The target was an AAA family ATPase from Vibrio, possibly a single domain of it, with the sequence: MKIINYKELFVFDRVKKTGFLQDFISGINIISGRNTSGKSTLIQSLLYVFGINDEKENLEDIITDFTVFSLRFEIENNGVKSEYTIIRESDNVYVKSPNGRVDSFRGVSSNISIEHTKLKVFVSELFGFSLYLEHRAAG

The starting design was a 65-residue minibinder: MPSLFELEVDVGNDKATVEVLFDEEGRIVVVLLKIKNKAAYIPDLSGKKMSKEEIKEYLEKLLNQ

Modelled complex:
């Protein structure tokens, strides 16, 4: 069974020159605020960087075409820790693997694009489970 | 292949970690500067082709004027 440990989330708007850096200690440290809004924003940012586009409408005050998301995380499998960095810049996602390889996924804002499907598969194989739910198919 | 590199940049008496993401064509996509775990966006270098050394020199000149 794989364990996912988030290490650092960096969110920055290139035009407004505003952003935040969240460090995680032994799991997820949720940014304090009103319980629902603060927890929701951090969790939604984590999902968005992995290509779950439905979170964009919930992050309207943070996500613009100029917002950059950078997440450093590790996957622990049988005590072996492997560090990754995933960066989302607008419609593009880049993933750095432990061996230094960087994979790019361009055009991921469309849920039906080939690139979004490739990202979905890549993330699902990386985690060993799907982050994507088929709840939007009914309309 | 896109690539992500870390650079160290001197800012006064402090050191900053700079992450630079290059696309498949060697163009800068994002430059991220971190000082003492603070996040900052460096002046927009997006789309430019610069070596790691050129980026380091540029940033040190900019940040220490």
């Amino acid at each position: 069974m794989k364990i996912i440990n988030y290490k650092e989330l960096f969110v920055f708007d290139r035009v407004k020159k505003t952003g935040f850096l969240q460090d995680f200690i032994s799991g997820i440290n949720i940014i304090s605020g009103r319980n629902t809004s603060g927890k929701s924003t951090l969790i939604q940012s984590l999902l968005y960087v992995f290509g779950i586009n439905d979170e964009k409408e919930n992050l309207e005050d943070i996500i613009t075409d100029f917002t950059v998301f950078s997440l450093r995380f590790e996957i622990e499998n049988n005590g072996v820790k492997s560090e990754y960095t995933i960066i989302r810049e607008s419609d593009n996602v880049y993933v750095k693997s432990p061996n230094g390889r960087v994979d790019s996924f361009r055009g991921v804002s469309s849920n039906i694009s080939i690139e979004h499907t490739k990202l979905k598969v890549f993330v699902s194989e990386l985690f060993g489970f799907s982050l994507y739910l088929e709840h939007r198919a009914a309309g | 292949m896109p690539s992500l590199f870390e650079l160290e940049v001197d800012v006064g008496n402090d050191k900053a970690t700079v992450e630079v993401l290059f696309d498949e064509e060697g163009r800068i996509v994002v430059v991220l500067l971190k000082i003492k775990n603070k996040a900052a966006y460096i002046p927009d270098l997006s789309g430019k082709k610069m070596s790691k050394e050129e980026i380091k020199e540029y940033l040190e000149k900019l940040l220490n004027q």

The site lay mostly on target strands, which presented nonpolar and aromatic residues (F10, F12, L21, V68, I87, Y94) among charged ones (E8, E89, K96, R101, R106), with R14 and V15 in a loop. All structures and outcomes were computed, and none was tested experimentally. Each trial applied swaps to the reference, meaning the best binder so far, and was compared with it. The first reference was the starting design, which could not be placed reliably on the target.

Trial 1 combined E19→Q and L33→M, and predicted affinity was higher. The binder now settled into a defined pose, with Q19 on its second strand grazing target S70 and M33 on its third grazing target F10. Such light contacts explained little, and the effects of the swaps could not be separated. Both were carried forward.

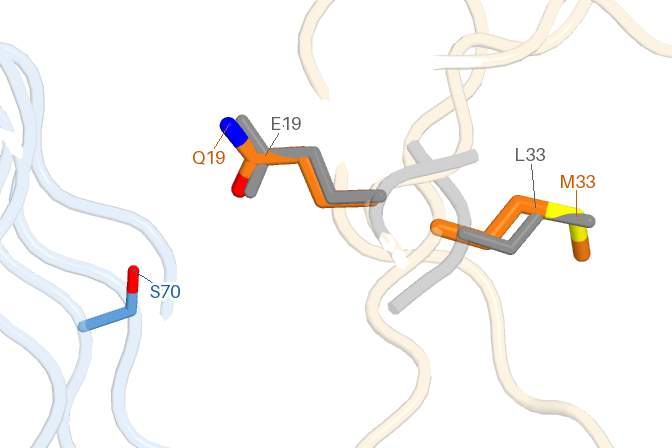
E19→Q and L33→M with target S70, showing old side chains in gray, new ones in orange and target residues in blue. Only one of the repeated predictions is pictured each time, with dashes for its possible hydrogen bonds; a bond that most other predictions lack is treated as absent in the text.

Trial 2 paired the loop swaps A39→V and D44→E, which gave a much lower predicted affinity. In the reference, binder A39 rested on target F10 and binder D44 only brushed target R14. The variant had no reliable pose, so neither swap could be singled out, and both were dropped.

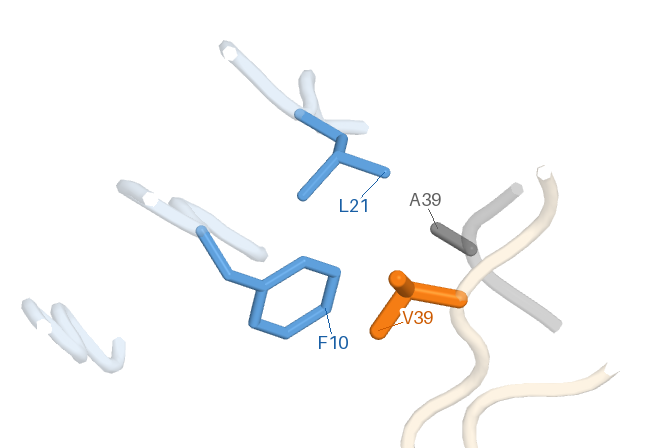
A39→V with target F10 and L21.

Trial 3 made A39→P alone, and predicted affinity rose greatly. Alanine had reached only target F10, whereas proline lay against target F10, F20 and L21. Its ring probably suited this nonpolar patch while also stiffening the loop. Elsewhere, binder N37 gained a hydrogen bond to target D23, and binder D44 formed a salt bridge with target R14. This design became the reference.

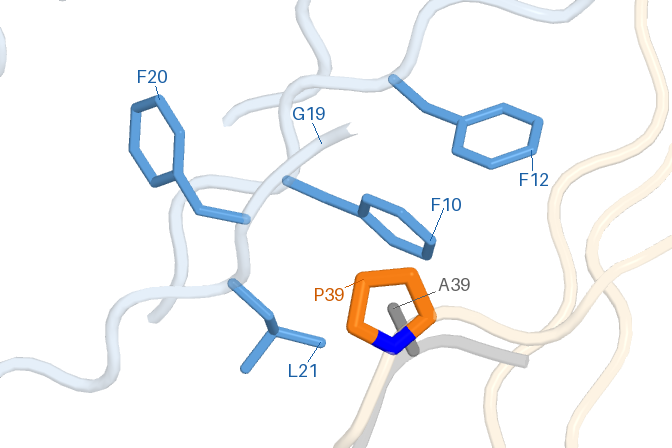
A39→P with target F10, F12, G19, F20 and L21.

In trial 4, V30→A on the third strand raised predicted affinity. Both side chains packed against target V68, and binder Y41 gained a hydrogen bond to the backbone of target G19. The smaller residue may have let the binder seat more closely without giving up its nonpolar contact. The swap was kept.

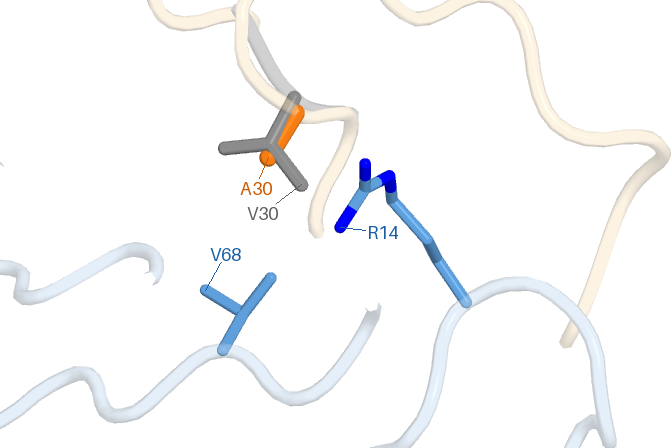
V30→A with target R14 and V68.

Trial 5 introduced L32→F on the same strand, and predicted affinity was lower. Leucine had packed on target F10 and F12. Phenylalanine left F12 and spread across target F10, V68, F69, S70 and I87. The backbone of binder V29 gained a hydrogen bond to target R14, but binder D44 and S46 lost their polar links to that arginine, and binder Y41 lost its bond to target G19. The larger ring apparently widened its own contact by displacing its neighbors, and L32 was retained.

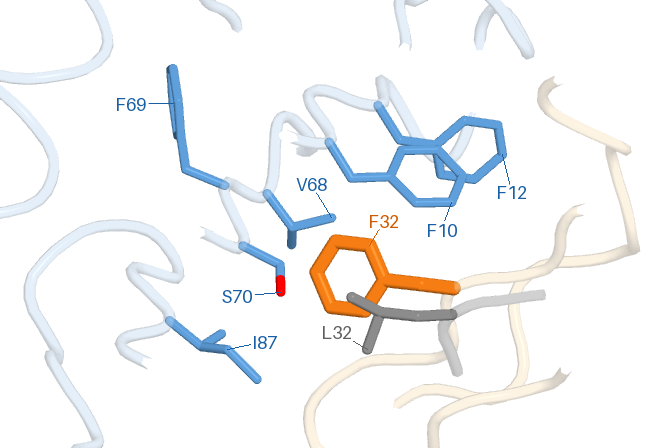
L32→F with target F10, F12, V68, F69, S70 and I87.

With P2→I in trial 6, predicted affinity fell sharply. Either residue in this N-terminal loop lay against target Y94 and V102, so the local contacts did not explain the loss. Some contacts appeared elsewhere, including a hydrogen bond from binder Q19 to target S70, but those from binder E24 to target S104 and binder Y41 to target G19 disappeared. Proline may have held the terminus in a shape that supported the wider pose, and it stayed.

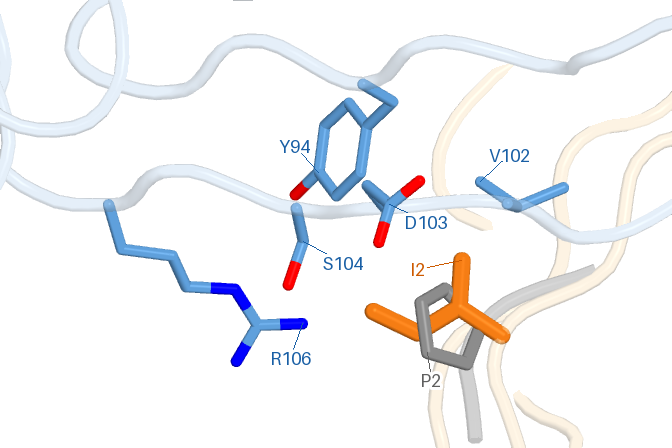
P2→I with target Y94, V102, D103, S104 and R106.

Trial 7 made the loop swap N37→G, and predicted affinity was higher. Asparagine had hydrogen-bonded to target D23, while glycine made only faint contact with target L21, so the contacts offered no explanation. Glycine can adopt backbone angles that strain other residues, which may have eased the loop leading to binder P39. G37 joined the reference.

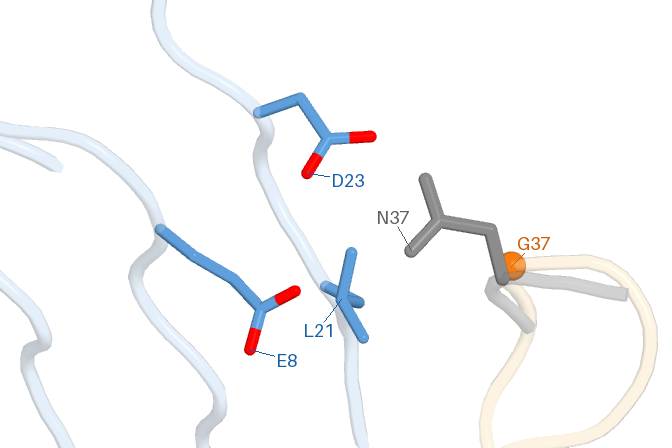
N37→G with target E8, L21 and D23.

Trial 8 tested D44→E by itself, and predicted affinity was far lower. Aspartate had packed on target R14 and V15 and formed a salt bridge with R14. Glutamate kept the bridge but left V15. Binder S46 also stopped packing on target R14, and binder E6 lost its salt bridge with target K96, although binder L4 and V29 gained contacts. Because the charge was unchanged, the extra side-chain length was the likely problem. D44 remained.

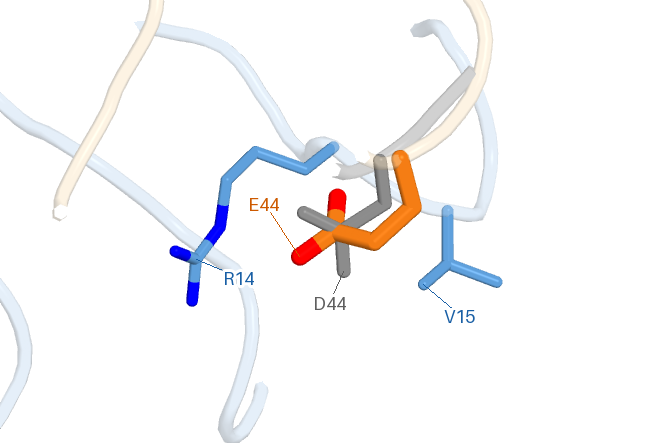
D44→E with target R14 and V15.

Trial 9 combined L21→I with D44→N and produced a large drop in predicted affinity. Binder L21, on the second strand, had packed against target I87 and Y94, while binder D44 had supplied a negative charge to target R14. Changing the shape of one and neutralizing the other left the pose undetermined. The trial could not show which mattered more, and neither was kept.

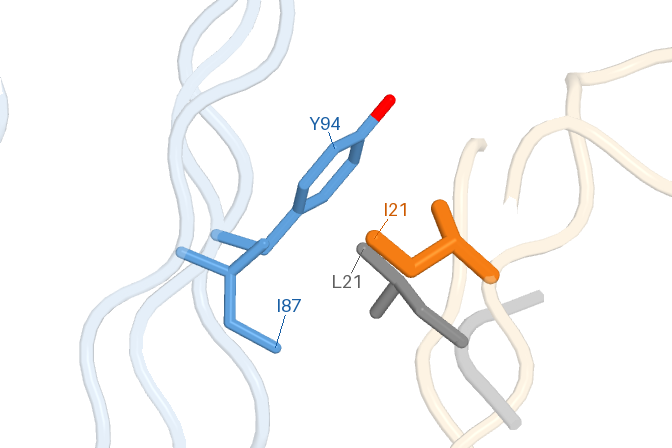
L21→I with target I87 and Y94.

In trial 10, I42→A lowered predicted affinity. This loop position only skimmed target R14 and K17, both before and after the swap. Farther away, binder L4 gained packing on target T85 and binder E6 lost its bridge to target K96. The effect seemed indirect, perhaps because alanine gave the binder's own structure less support. Isoleucine was retained.

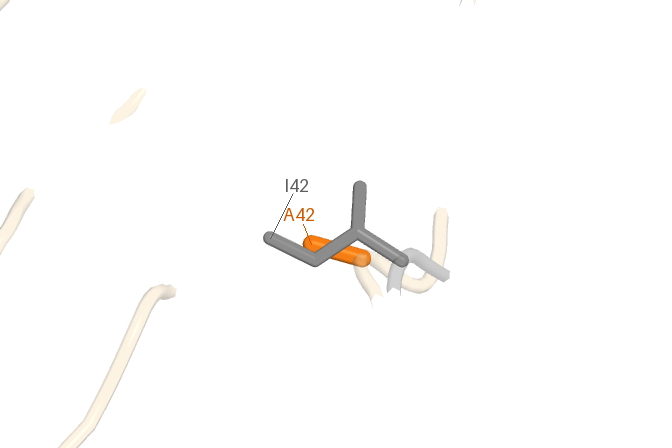
I42→A, with no target residue near enough to be drawn.

Trial 11 reversed a loop charge with E24→R, and predicted affinity dropped steeply. Glutamate had made a hydrogen bond to target S104 and a salt bridge with target R106. Arginine scarcely contacted either, as would be expected for a positive side chain facing another. Binder E25 took up a bridge to target R106 and binder P2 and L4 gained packing, but this did not compensate, and the bridge from binder E6 to target K96 was again lost. The swap was discarded.

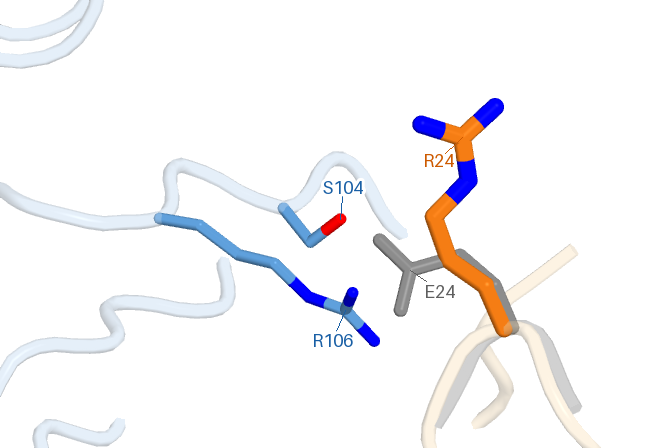
E24→R with target S104 and R106.

For L21→A together with V29→F, in trial 12, predicted affinity was much lower. These strand residues had both packed on target Y94, with binder L21 also reaching target I87 and binder V29 reaching target E89. No dependable pose emerged for the variant. Alanine may have left a gap, phenylalanine may have crowded the surface, or both. The reference was unchanged.

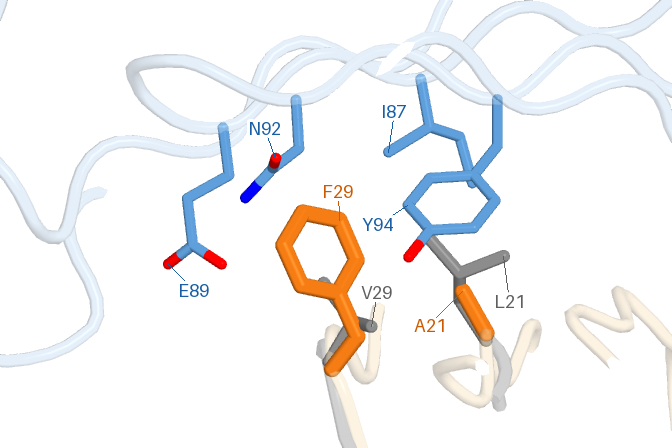
L21→A and V29→F with target I87, E89, N92 and Y94.

Trial 13 isolated L21→I, which was enough to lower predicted affinity greatly. Isoleucine still packed against target I87 and Y94. Binder L4 and Q19 gained contacts, but binder E6 lost its bridge to target K96 and binder Y41 lost its bond to target G19. Branching closer to the backbone may have shifted how the strand sat, suggesting that this position needed leucine's shape as well as its nonpolar character. L21 stayed, and the separate cost of D44→N in trial 9 remained unknown.

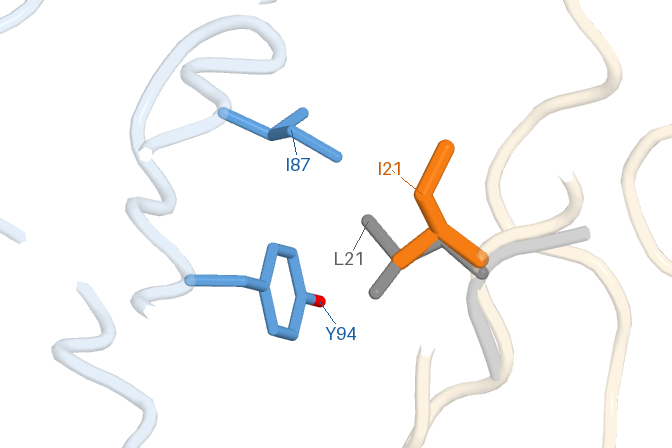
L21→I with target I87 and Y94.

Trial 14 changed the N-terminal residue with M1→E, and predicted affinity decreased. Methionine had lain against target R101. Glutamate, despite carrying the opposite charge to that arginine, made no lasting contact with the target, although binder L4 gained packing on target T85. At an exposed chain end, nonpolar packing was apparently worth more than a possible ion pair. M1 was kept.

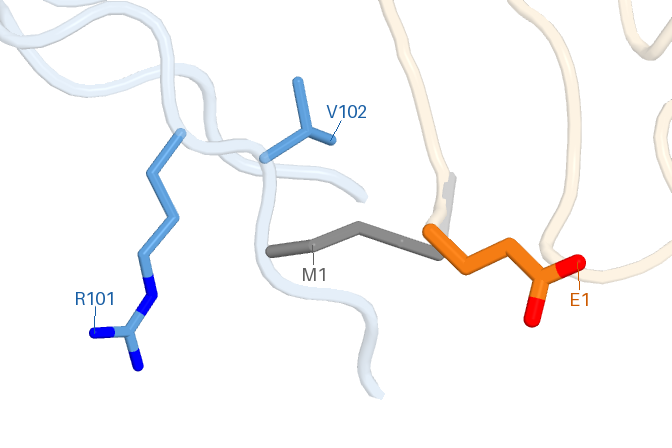
M1→E with target R101 and V102.

After Y41→L in trial 15, predicted affinity was far lower. The loop tyrosine had packed on target F12, K17 and T18 and hydrogen-bonded to the backbone of target G19. Leucine reached only K17, and binder K34 also lost its packing on target F10 and L21. The position probably needed both the broad ring and the hydroxyl, though this swap removed them together. Y41 remained.

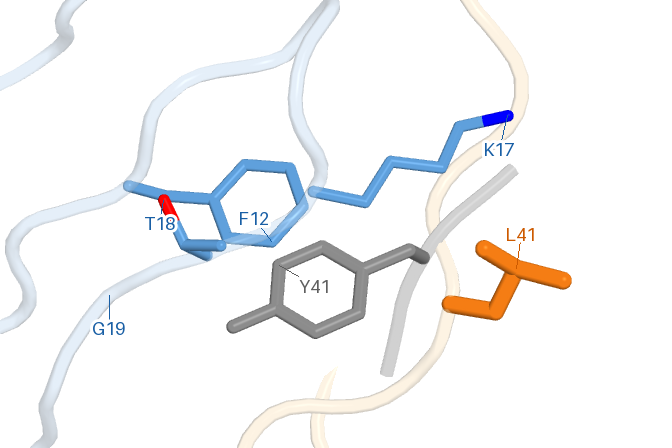
Y41→L with target F12, K17, T18 and G19.

Trial 16 paired P39→F with D44→V, and a large fall in predicted affinity followed. The swaps removed the proline from target F10, F20 and L21 and the acidic partner from target R14, and the binder could no longer be placed with confidence. Excess bulk at position 39 and lost charge at position 44 were both plausible causes. Neither swap was carried forward.

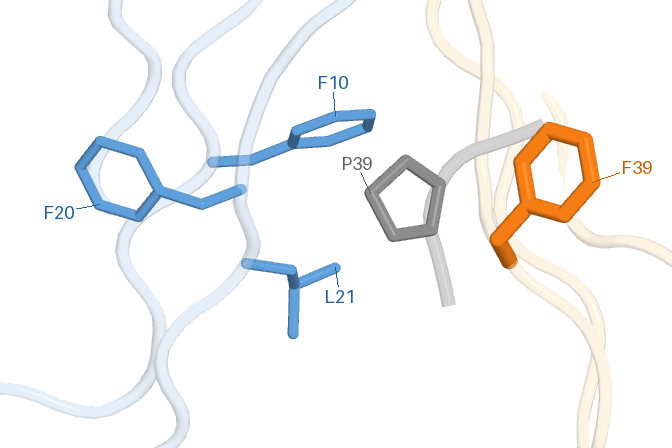
P39→F with target F10, F20 and L21, shown with the variant superimposed on the earlier design's pose.

Trial 17 made I42→V, and predicted affinity was essentially unchanged. Like isoleucine, valine had only marginal contact with target R14 and K17. Taken with the alanine result, this suggested that a branched nonpolar side chain was sufficient here, possibly to support the binder's loop. The reference kept I42.

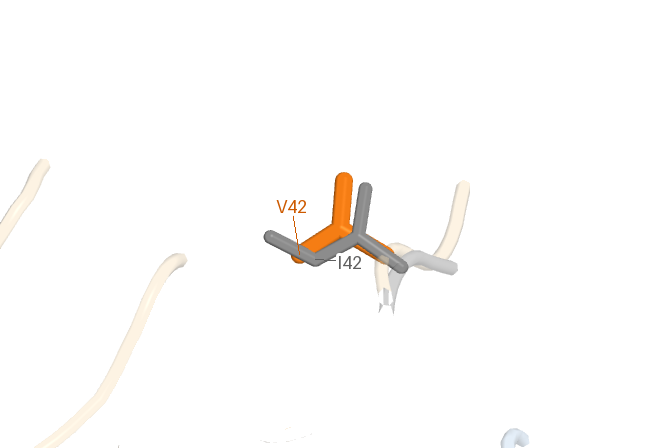
I42→V, with no target residue close enough to appear.

In trial 18, the loop swap S46→W gave a lower predicted affinity. Serine had both packed on and hydrogen-bonded to target R14. Tryptophan kept the packing but bonded to target E89 instead. Binder L4 gained packing on target T85 and a backbone hydrogen bond to target K96, while binder E6 lost its bridge to that lysine. A small hydroxyl side chain seemed to suit the arginine better than a bulky ring, and S46 was retained.

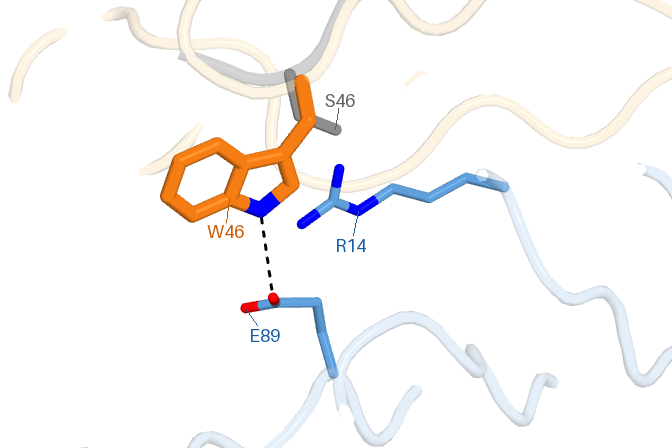
S46→W with target R14 and E89.

The best design overall was the one from trial 7, carrying E19→Q, V30→A, L33→M, N37→G and A39→P. It had a confidently modelled interface and a much higher predicted affinity than the start. Its sequence was: MPSLFELEVDVGNDKATVQVLFDEEGRIVAVLMKIKGKPAYIPDLSGKKMSKEEIKEYLEKLLNQ

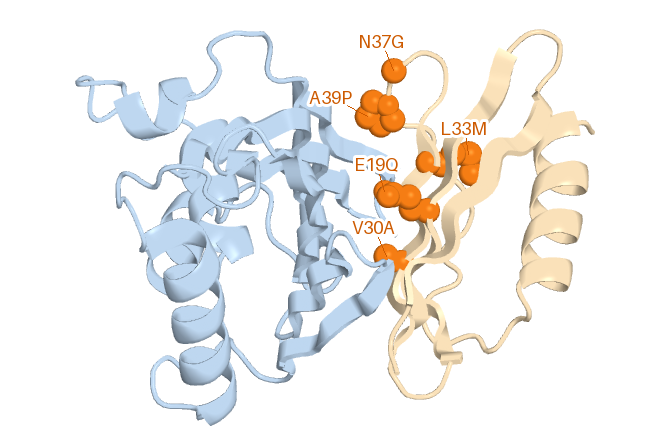
The whole final complex, with the target in pale blue, the binder in pale orange and side chains that differ from the start as orange spheres.

For this target, the predictions favored closely fitted side chains over its nonpolar strands: binder P39 on target F10, F20 and L21, binder L32 on target F10 and F12, a small binder A30 on target V68, and binder L21 and P2 against target Y94. Binder Y41 supplied an aromatic ring and a hydrogen bond to the target G19 backbone, and binder M1 covered target R101. Within the binder's loops, glycine was preferred at 37 and a branched nonpolar residue at 42.

Around this packing, the predictions favored an acidic binder E24 at target S104 and R106, and a short acidic D44 with a small polar S46 at target R14. Salt bridges from binder E6 to target K96 and binder K34 to target E8 completed the interface, though neither position was swapped. The changes to avoid were added bulk at binder positions 32 and 46, a positive charge at 24, a longer acid at 44, and even the seemingly mild P2→I and L21→I. New contacts generally did not raise predicted affinity when they came at the expense of the established polar links.